Student: The target is TraW, an IncF plasmid conjugative transfer pilus assembly protein.

Target sequence: MTASALGVYSKDWLQLQIETGNTGSLGQRGPIHSILEPDLMQVAMQRLQSIDLGALKKKAIERFWSRQTFTELPKATQYRIRMVDPTIVMQRPLLDANGRTLIPAGTRINPLKALPFTQQLVVFNALNAEEVDAVAHWLETQDRTLRRITLITTQLDRAQGWNRLNALEKTLDSPVYLLNASLKQRFDLQVTPSFVQAKGLAFEIEEIPAKELVHEKAQ

Starting minibinder: MSLREEFIDKIVELAEIIFYENNTNFSMRDLDEELEKLKERLEKASDEQLLKFLQALLIVLDKSKDSGSIFRIKFYDDENGNFKFEITFEPVED

The predicted pose of the binder on its target:
Amino acid sequence: MTASALGVYSKDWLQLQIETGNTGSLGQRGPIHSILEPDLMQVAMQRLQSIDLGALKKKAIERFWSRQTFTELPKATQYRIRMVDPTIVMQRPLLDANGRTLIPAGTRINPLKALPFTQQLVVFNALNAEEVDAVAHWLETQDRTLRRITLITTQLDRAQGWNRLNALEKTLDSPVYLLNASLKQRFDLQVTPSFVQAKGLAFEIEEIPAKELVHEKAQ
Amino acid sequence: MSLREEFIDKIVELAEIIFYENNTNFSMRDLDEELEKLKERLEKASDEQLLKFLQALLIVLDKSKDSGSIFRIKFYDDENGNFKFEITFEPVED
């Protein structure tokens, strides 16, 4: 099975961006026999043409942006390094397909022991041009073949929506994601710009004011 | 452009619509890459597989009107090179 672009994160980190709830499955799972019928493709196309995909797309985009809740962070005012312990305590047991317990409730788990965190997160506020410029400048100094750098903005101009996001990704030559509350809590993010990487069995959070980020490159 | 090519383009557009309805955080570049991968797989699929996929997407589109539902779309090739897909949903409860 070929991994999708959504698998560029580790599976665990990608799943942190998915809202929780009861899981259902919908789709085709078994063979469906089809008999030879005249021009089924053309009948299907006529049905598709009766659907205003343009209107549906416009509505879908509007709903996507209307449901966004930005996770805002204040500007970094001083350079600071923090260490964050990622250890979690299992609130419910992890069960296999047969209902057998794989990991009991109450177990303390440091995810960095089980799954290396090999990327660097850069968390910034895209509404702040100084931060965007500083991150862009810093990125030019980085060898992205050495490690994956993931860009995360706390806010974006909602009125421009996808157009602003596309322009931002073009400027930074990188995918850019929106910060959510789960990631803020997981990494104890407090200010922007912030740089997140693993260091031993903890996350190192480096908080760098935008002015100082440009200065560090100049050295 | 052939009828089959037009059909595939519309299926990809429908998948894009469902992606917007059911995801809360993704980049435009990642979406473009996933849609291109989907299109390449659809181009290799049989007419019957295209119709099955369209039917599944139309069901998902109808269900996406449910409040707070999140759909995950996965597609891949099996061991024999046949196009396969799986669509799951995770209802969000208040």
């Amino acid at each position: 099975m070929t991994a999708s672009a959504l698998g560029v994160y580790s599976k665990d980190w990608l799943q942190l961006q998915i809202e929780t709830g009861n899981t259902g499955s919908l789709g085709q799972r078994g063979p469906i026999h089809s008999i030879l019928e005249p021009d089924l493709m053309q009948v299907a196309m006529q049905r598709l043409q009766s659907i205003d995909l343009g209107a549906l797309k416009k509505k879908a985009i509007e709903r996507f942006w209307s449901r966004q809740t930005f996770t805002e962070l204040p500007k970094a005012t001083q350079y600071r390094i923090r260490m964050v312990d990622p250890t979690i305590v299992m609130q419910r047991p992890l069960l296999d397909a047969n209902g057998r317990t794989l990991i009991p409730a109450g177990t303390r788990i440091n995810p960095l022991k089980a799954l290396p965190f090999t990327q660097q997160l850069v968390v910034f506020n895209a509404l702040n041009a100084e931060e965007v410029d500083a991150v862009a400048h810093w990125l030019e100094t980085q060898d992205r073949t050495l490690r994956r750098i993931t860009l995360i903005t706390t806010q974006l101009d909602r009125a421009q929506g996808w157009n602003r996001l596309n322009a931002l990704e073009k400027t930074l030559d990188s995918p850019v994601y929106l910060l959510n509350a789960s990631l803020k809590q997981r990494f104890d993010l407090q200010v922007t710009p912030s740089f997140v990487q693993a260091k031993g069995l903890a996350f190192e959070i480096e908080e760098i004011p935008a002015k100082e980020l440009v200065h560090e490159k100049a050295q | 452009m052939s009828l089959r090519e037009e059909f595939i383009d519309k299926i990809v557009e429908l998948a894009e619509i469902i992606f917007y309805e059911n995801n809360t955080n993704f980049s435009m570049r990642d979406l473009d890459e996933e849609l291109e991968k989907l299109k390449e797989r659809l181009e290799k699929a049989s007419d019957e597989q295209l119709l099955k996929f369209l039917q599944a997407l139309l069901i998902v589109l109808d269900k996406s009107k449910d409040s707070g539902s999140i759909f995950r779309i996965k597609f891949y090739d099996d061991e024999n090179g046949n196009f396969k897909f799986e669509i799951t949903f995770e209802p969000v409860e208040d």

Tutor: Every structure and binding outcome here comes from prediction, not measurement.

Student: Would E21Y with R29M be a step backward for this binder?

Tutor: No, the prediction is more like standing still. In helix 1, Tyr21 trades glutamate's salt bridge to target Arg63 for packing. In helix 2, Met29 gives up the salt bridge to target Asp173 but keeps the backbone hydrogen bond to target Glu169. Neither mutation is kept.

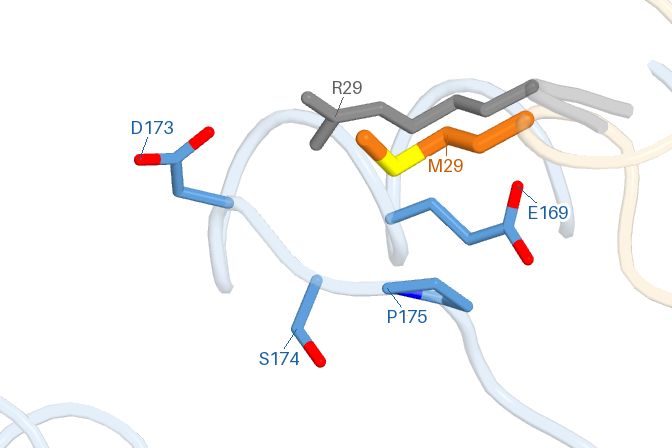
R29M beside target Glu169, Asp173, Ser174 and Pro175, with the old side chain gray, the new orange and the target blue. These views use one predicted model apiece and draw its polar contacts as dashes; the text counts only contacts that most of the models share.

Student: Should I expect F7I with E21Y to leave binding intact, or change it?

Tutor: Change it, for the better, by prediction. Ile7, in helix 1, leaves target Ala44 but stays against Met41, Met45 and Leu48, a greasy patch suited to aliphatic side chains. Tyr21 lies against target Ala60 and Arg63, with a backbone hydrogen bond to the latter. The binder shifts, and neither mutation can take sole credit. Both enter the running best.

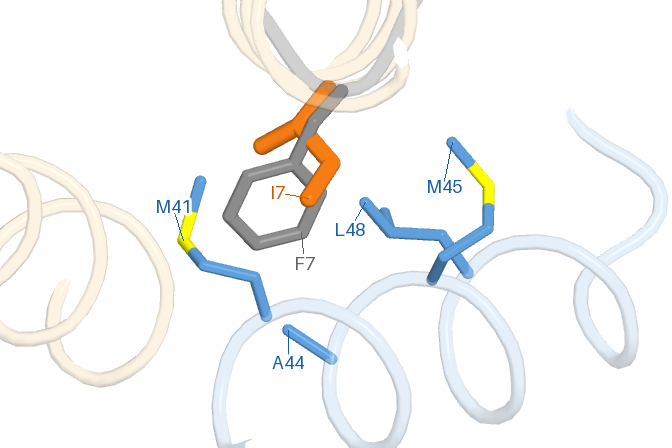
F7I with target Met41, Ala44, Met45 and Leu48.

Student: Is L3A with E33Q a favourable change?

Tutor: It is predicted to be neutral. Ala3 only grazes target Met45, where leucine also reached Met41 and Gln42. Gln33, in helix 2, loses a salt bridge to target Lys11. New contacts from binder helix 3 may compensate. The running best stands.

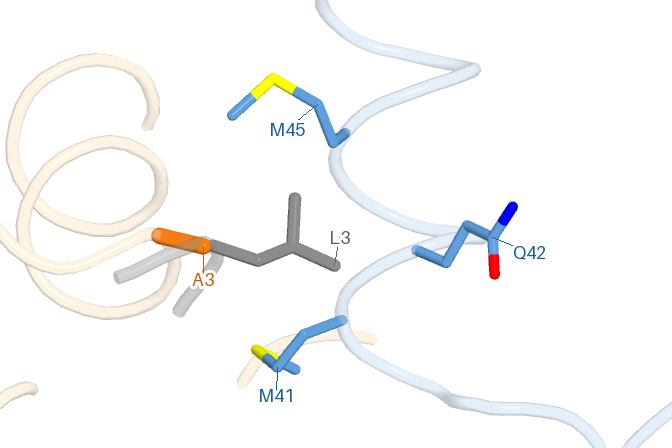
L3A with target Met41, Gln42 and Met45.

Student: Would F26I with M28S set the binder back?

Tutor: No, modelled binding holds steady. In the loop before helix 2, Ile26 largely loses phenylalanine's aromatic packing with target Phe64 and Trp162. Ser28, in that helix, still meets target Trp162 and Leu165, adds Asn166 and keeps its backbone bond to Glu169, so a long side chain seems unnecessary there. Neither is adopted.

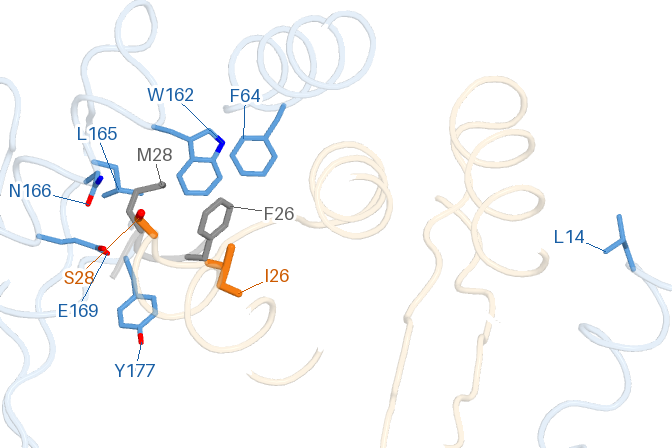
M28S and F26I near target Phe64, Trp162, Leu165, Asn166 and Glu169.

Student: Do I7V and I87T leave binding intact, or change it?

Tutor: They are expected to leave it intact. The shorter Val7 exchanges target Leu48 for Ala44, staying on the same hydrophobic patch. Polar Thr87, in strand 2, lets go of target Ile18, apparently at little cost. The running best stays.

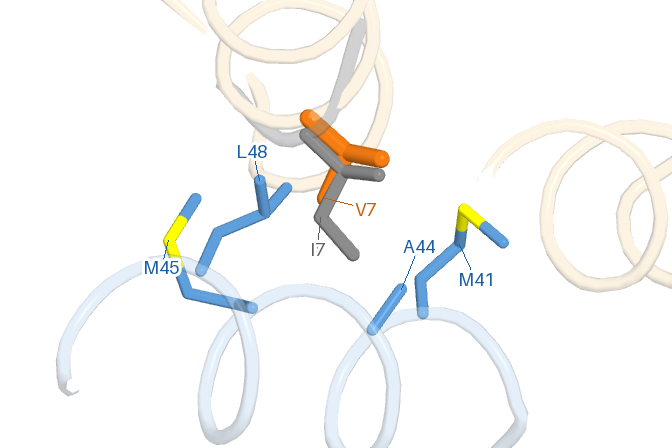
I7V with target Met41, Ala44, Met45 and Leu48.

Student: Could you say whether M28I with D47Y is favourable?

Tutor: Unfavourable, the prediction says. Ile28 hardly reaches target Trp162 and loses Leu165 and the backbone bond to Glu169. Tyr47, in helix 3, meets target Met41 just as aspartate did. Branching close to the backbone may fit poorly at position 28, though the pair isn't separated. Both are dropped.

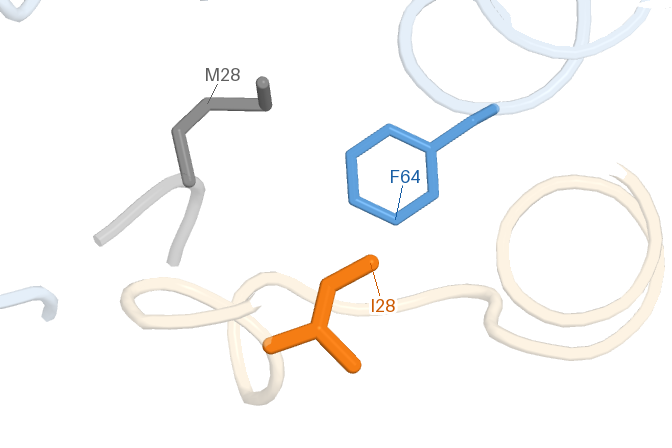
M28I near target Phe64, with the old binder laid onto the new pose.

Student: Would L3W with K74L be a step backward?

Tutor: Yes, predicted binding worsens. Despite its bulk, Trp3 only brushes target Met45. In strand 1, Lys74 paired its backbone with target Leu16 and Ile18, and Leu74 loses that pairing. Since alanine loses similar contacts at position 3 without evident harm, I suspect the strand or tryptophan's size. Neither stays.

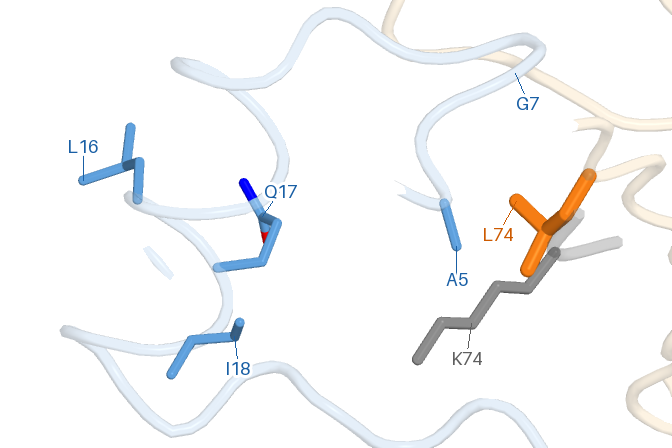
K74L with target Ala5, Gly7, Leu16, Gln17 and Ile18.

Student: Should I expect E13Y with R29P to change binding?

Tutor: Yes, greatly for the worse in the model. Tyr13, in helix 1, keeps target Leu53 and adds Lys57. Pro29 touches only target Tyr177, losing both the Asp173 salt bridge and the Glu169 backbone bond. Proline has no amide hydrogen to donate, which could explain why it fares worse than methionine. The pair is discarded.

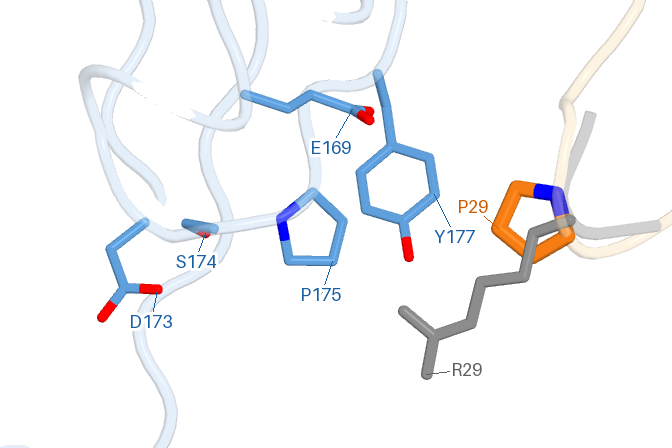
R29P with target Glu169, Asp173, Ser174, Pro175 and Tyr177.

Student: Is R29Y with R72L favourable for binding?

Tutor: No, it is computed to be unfavourable. Leu72, in strand 1, gains packing along target Trp13 to Leu16, plus backbone pairing, where arginine made only glancing contact. But Tyr29 retains only target Pro175, and binder Met28 also loses its bond to target Glu169. Loosening the start of helix 2 probably outweighs the gain. Neither is kept.

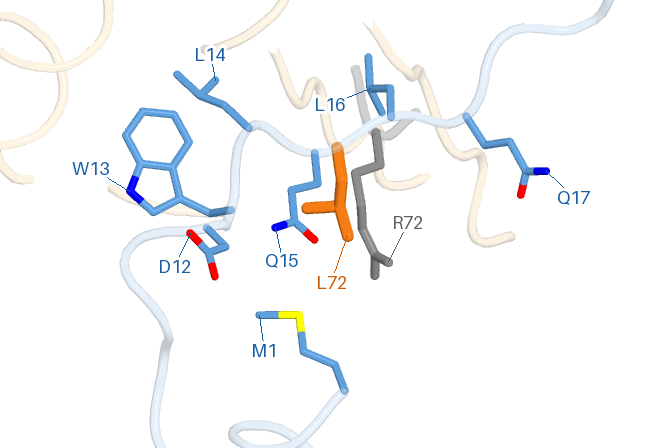
R72L with target Trp13, Leu14, Gln15 and Leu16.

Student: Would I17T with E86A be a step backward?

Tutor: No, the model has it holding its ground. Thr17, smaller and more polar, keeps target Leu56 but leaves Leu53 and Lys57. Ala86, in strand 2, loses backbone pairing with target Ile18. New hydrogen bonds from binder Ser64 and Ser67 to target Arg63 may offset this. The running best is unchanged.

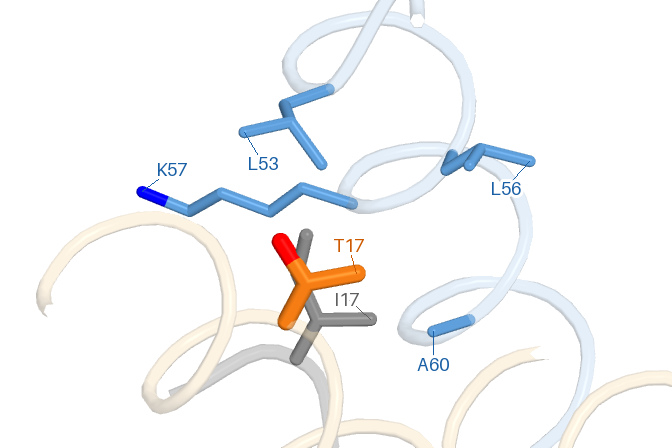
I17T with target Leu53, Leu56, Lys57 and Ala60.

Student: Do A15L and N23D preserve binding, or change it?

Tutor: They change it for the worse, as predicted. Position 15, in helix 1, has no stable target contact with either residue. Asp23, in the following loop, moves against target Phe64. A charge beside that ring may be costly, but the contacts don't really explain the decline. Both are dropped.

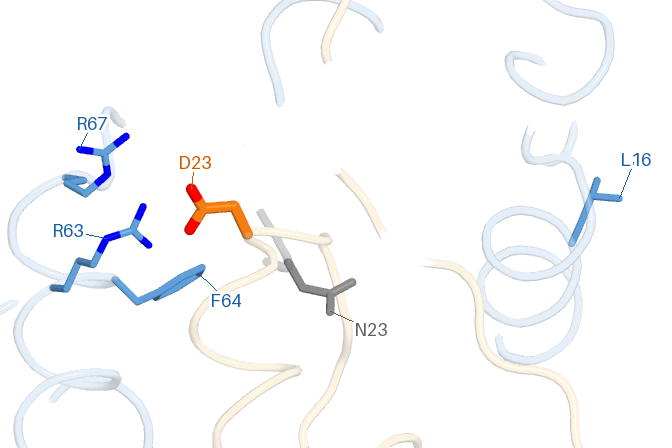
N23D with target Leu16, Arg63, Phe64 and Arg67.

Student: Is E13D with F75I a favourable change?

Tutor: No, it is expected to weaken binding. Asp13 swaps packing against target Leu53 for a salt bridge to Lys57. Ile75, in strand 1, loses phenylalanine's packing and backbone pairing with target Leu16, which binder Ile87 takes over. Either loss might be responsible, and neither mutation stays.

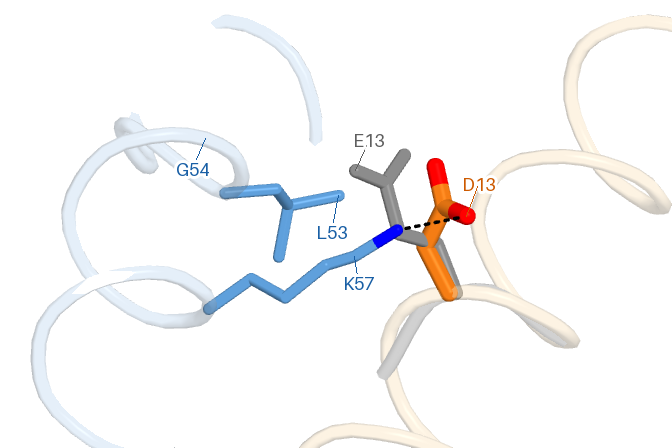
E13D with target Leu53, Gly54 and Lys57.

Student: Would L3V with F85L set things back?

Tutor: No, predicted binding is about level. Val3 only skims target Met41 and Met45, again suggesting that leucine's reach is dispensable. In strand 2, Leu85 moves from target Ile18 to Leu16, another hydrophobic partner, and pairs with its backbone. The running best stands.

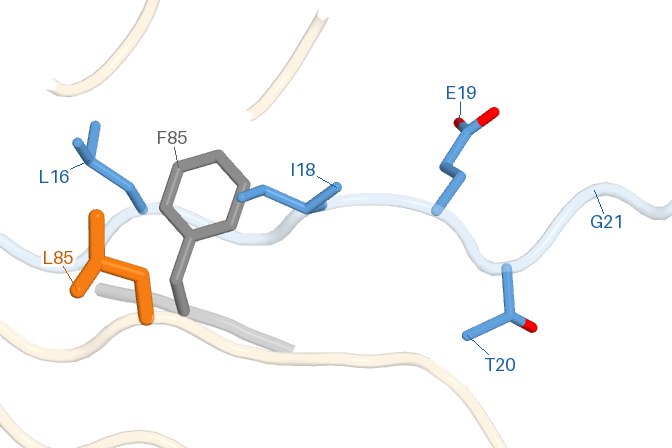
F85L near target Leu16 and Ile18.

Student: Should I expect I73L with I87V to leave binding intact?

Tutor: Yes, intact in the model. Leu73, in strand 1, leaves target Ile18 but keeps Leu16 and extends its backbone pairing to Gln15. Val87 exchanges side-chain contact with target Ile18 for pairing along Leu16 to Ile18. These conservative swaps seem merely to rearrange the strand contacts, and aren't adopted.

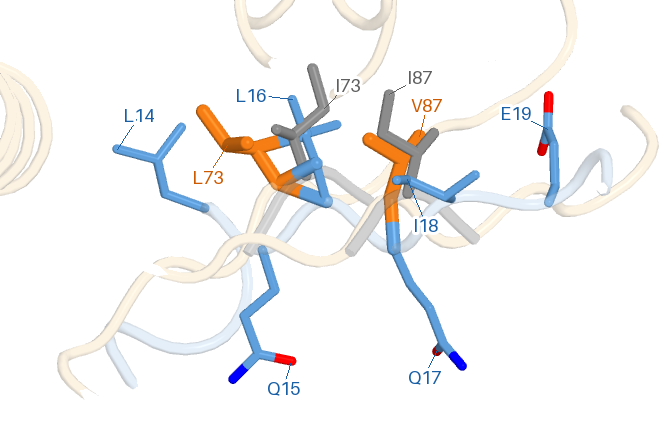
I87V and I73L along target Leu14 to Glu19.

Student: Is D66S with E86A favourable?

Tutor: Neither favourable nor harmful, by prediction. Position 66, in helix 3, has no lasting target contact before or after. Ala86 again gives up pairing with target Ile18, which suggests that bond is expendable. The running best stays.

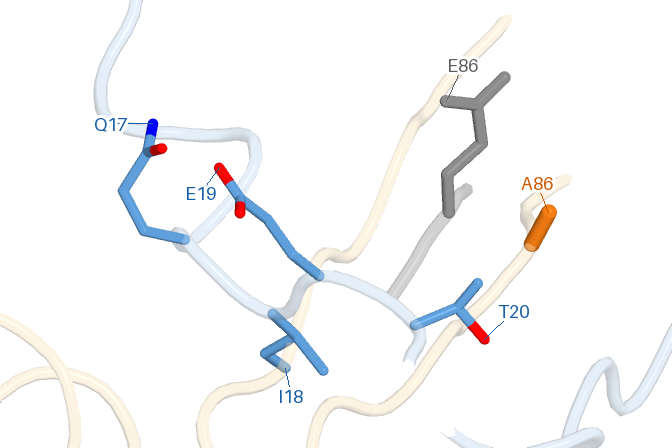
E86A with target Gln17, Ile18, Glu19 and Thr20.

Student: Would L14I with M28A be a step backward?

Tutor: No, a predicted step forward. Ile14, in helix 1, settles against target Leu53, which leucine only grazed. Ala28 keeps target Trp162, Leu165 and the Glu169 bond, and adds Asn166, while binder Arg29 gains a bond to that glutamate's backbone. A small, helix-friendly residue may seat helix 2 more closely, though the credit can't be divided. Both join the running best.

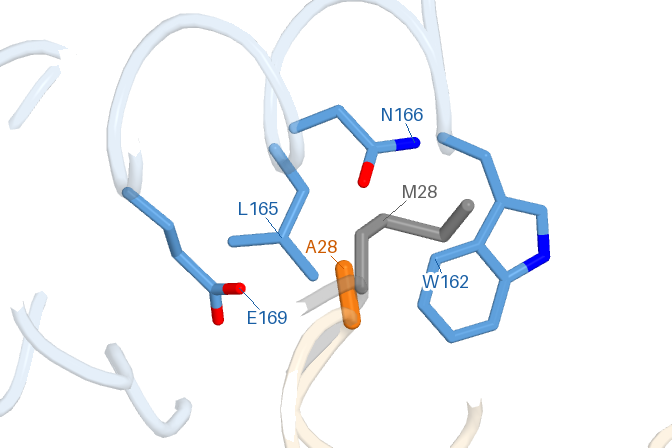
M28A with target Trp162, Leu165, Asn166 and Glu169.

Student: Do E16N and D30N leave binding intact, or change it?

Tutor: They change it, and the computed loss is large. Asn16, in helix 1, forfeits the salt bridge to target Lys57. Asn30, in helix 2, still hydrogen-bonds to target Tyr177 but packs against Pro175 instead. The binder shifts, and its Ile7 and Lys10 lose hydrophobic contacts. Each mutation removes a negative charge, and either could matter. Both are dropped.

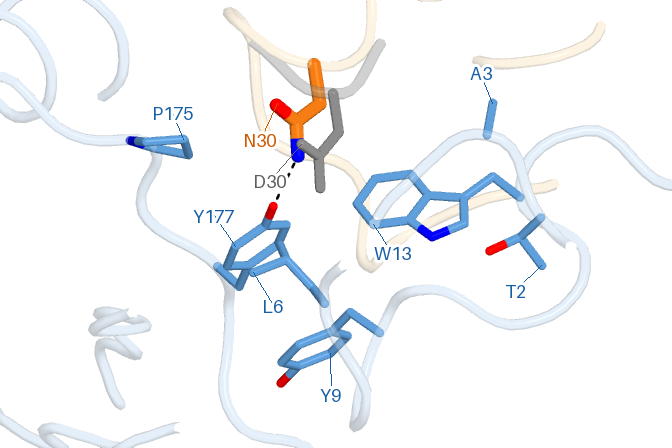
D30N near target Pro175 and Tyr177.

Student: Which design is best overall?

Tutor: The one carrying F7I, L14I, E21Y and M28A, which is predicted to bind better than the start.

Final sequence: MSLREEIIDKIVEIAEIIFYYNNTNFSARDLDEELEKLKERLEKASDEQLLKFLQALLIVLDKSKDSGSIFRIKFYDDENGNFKFEITFEPVED

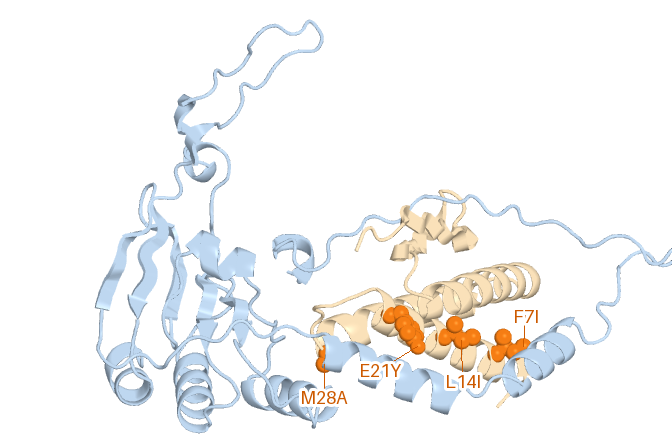
The final complex, with the target pale blue, the binder pale orange and side chains that differ from the start as orange spheres.

Student: What does this target want from a binder?

Tutor: The predictions favor a helix 1 with aliphatic residues at 7 and 14, facing target Met41, Met45, Leu48 and Leu53. Further along, binder Tyr20 and Tyr21 cover target Ala60, Arg63 and Phe64. They also favor a small residue at 28 against target Trp162, with the backbone at 28 and 29 bonded to target Glu169. Arginine at 29 complements target Asp173, though methionine appears tolerable. Keep the acidic binder residues Glu16, facing target Lys57, and Asp30, facing target Tyr177.

Binder positions 3, 86 and 87 seem to tolerate smaller residues. The predictions argue against proline or tyrosine at 29, isoleucine at 28, neutralizing 16 and 30 together, and disturbing strand 1 at 74 or 75. Every mutation comes with a partner, so each single-position preference remains an inference.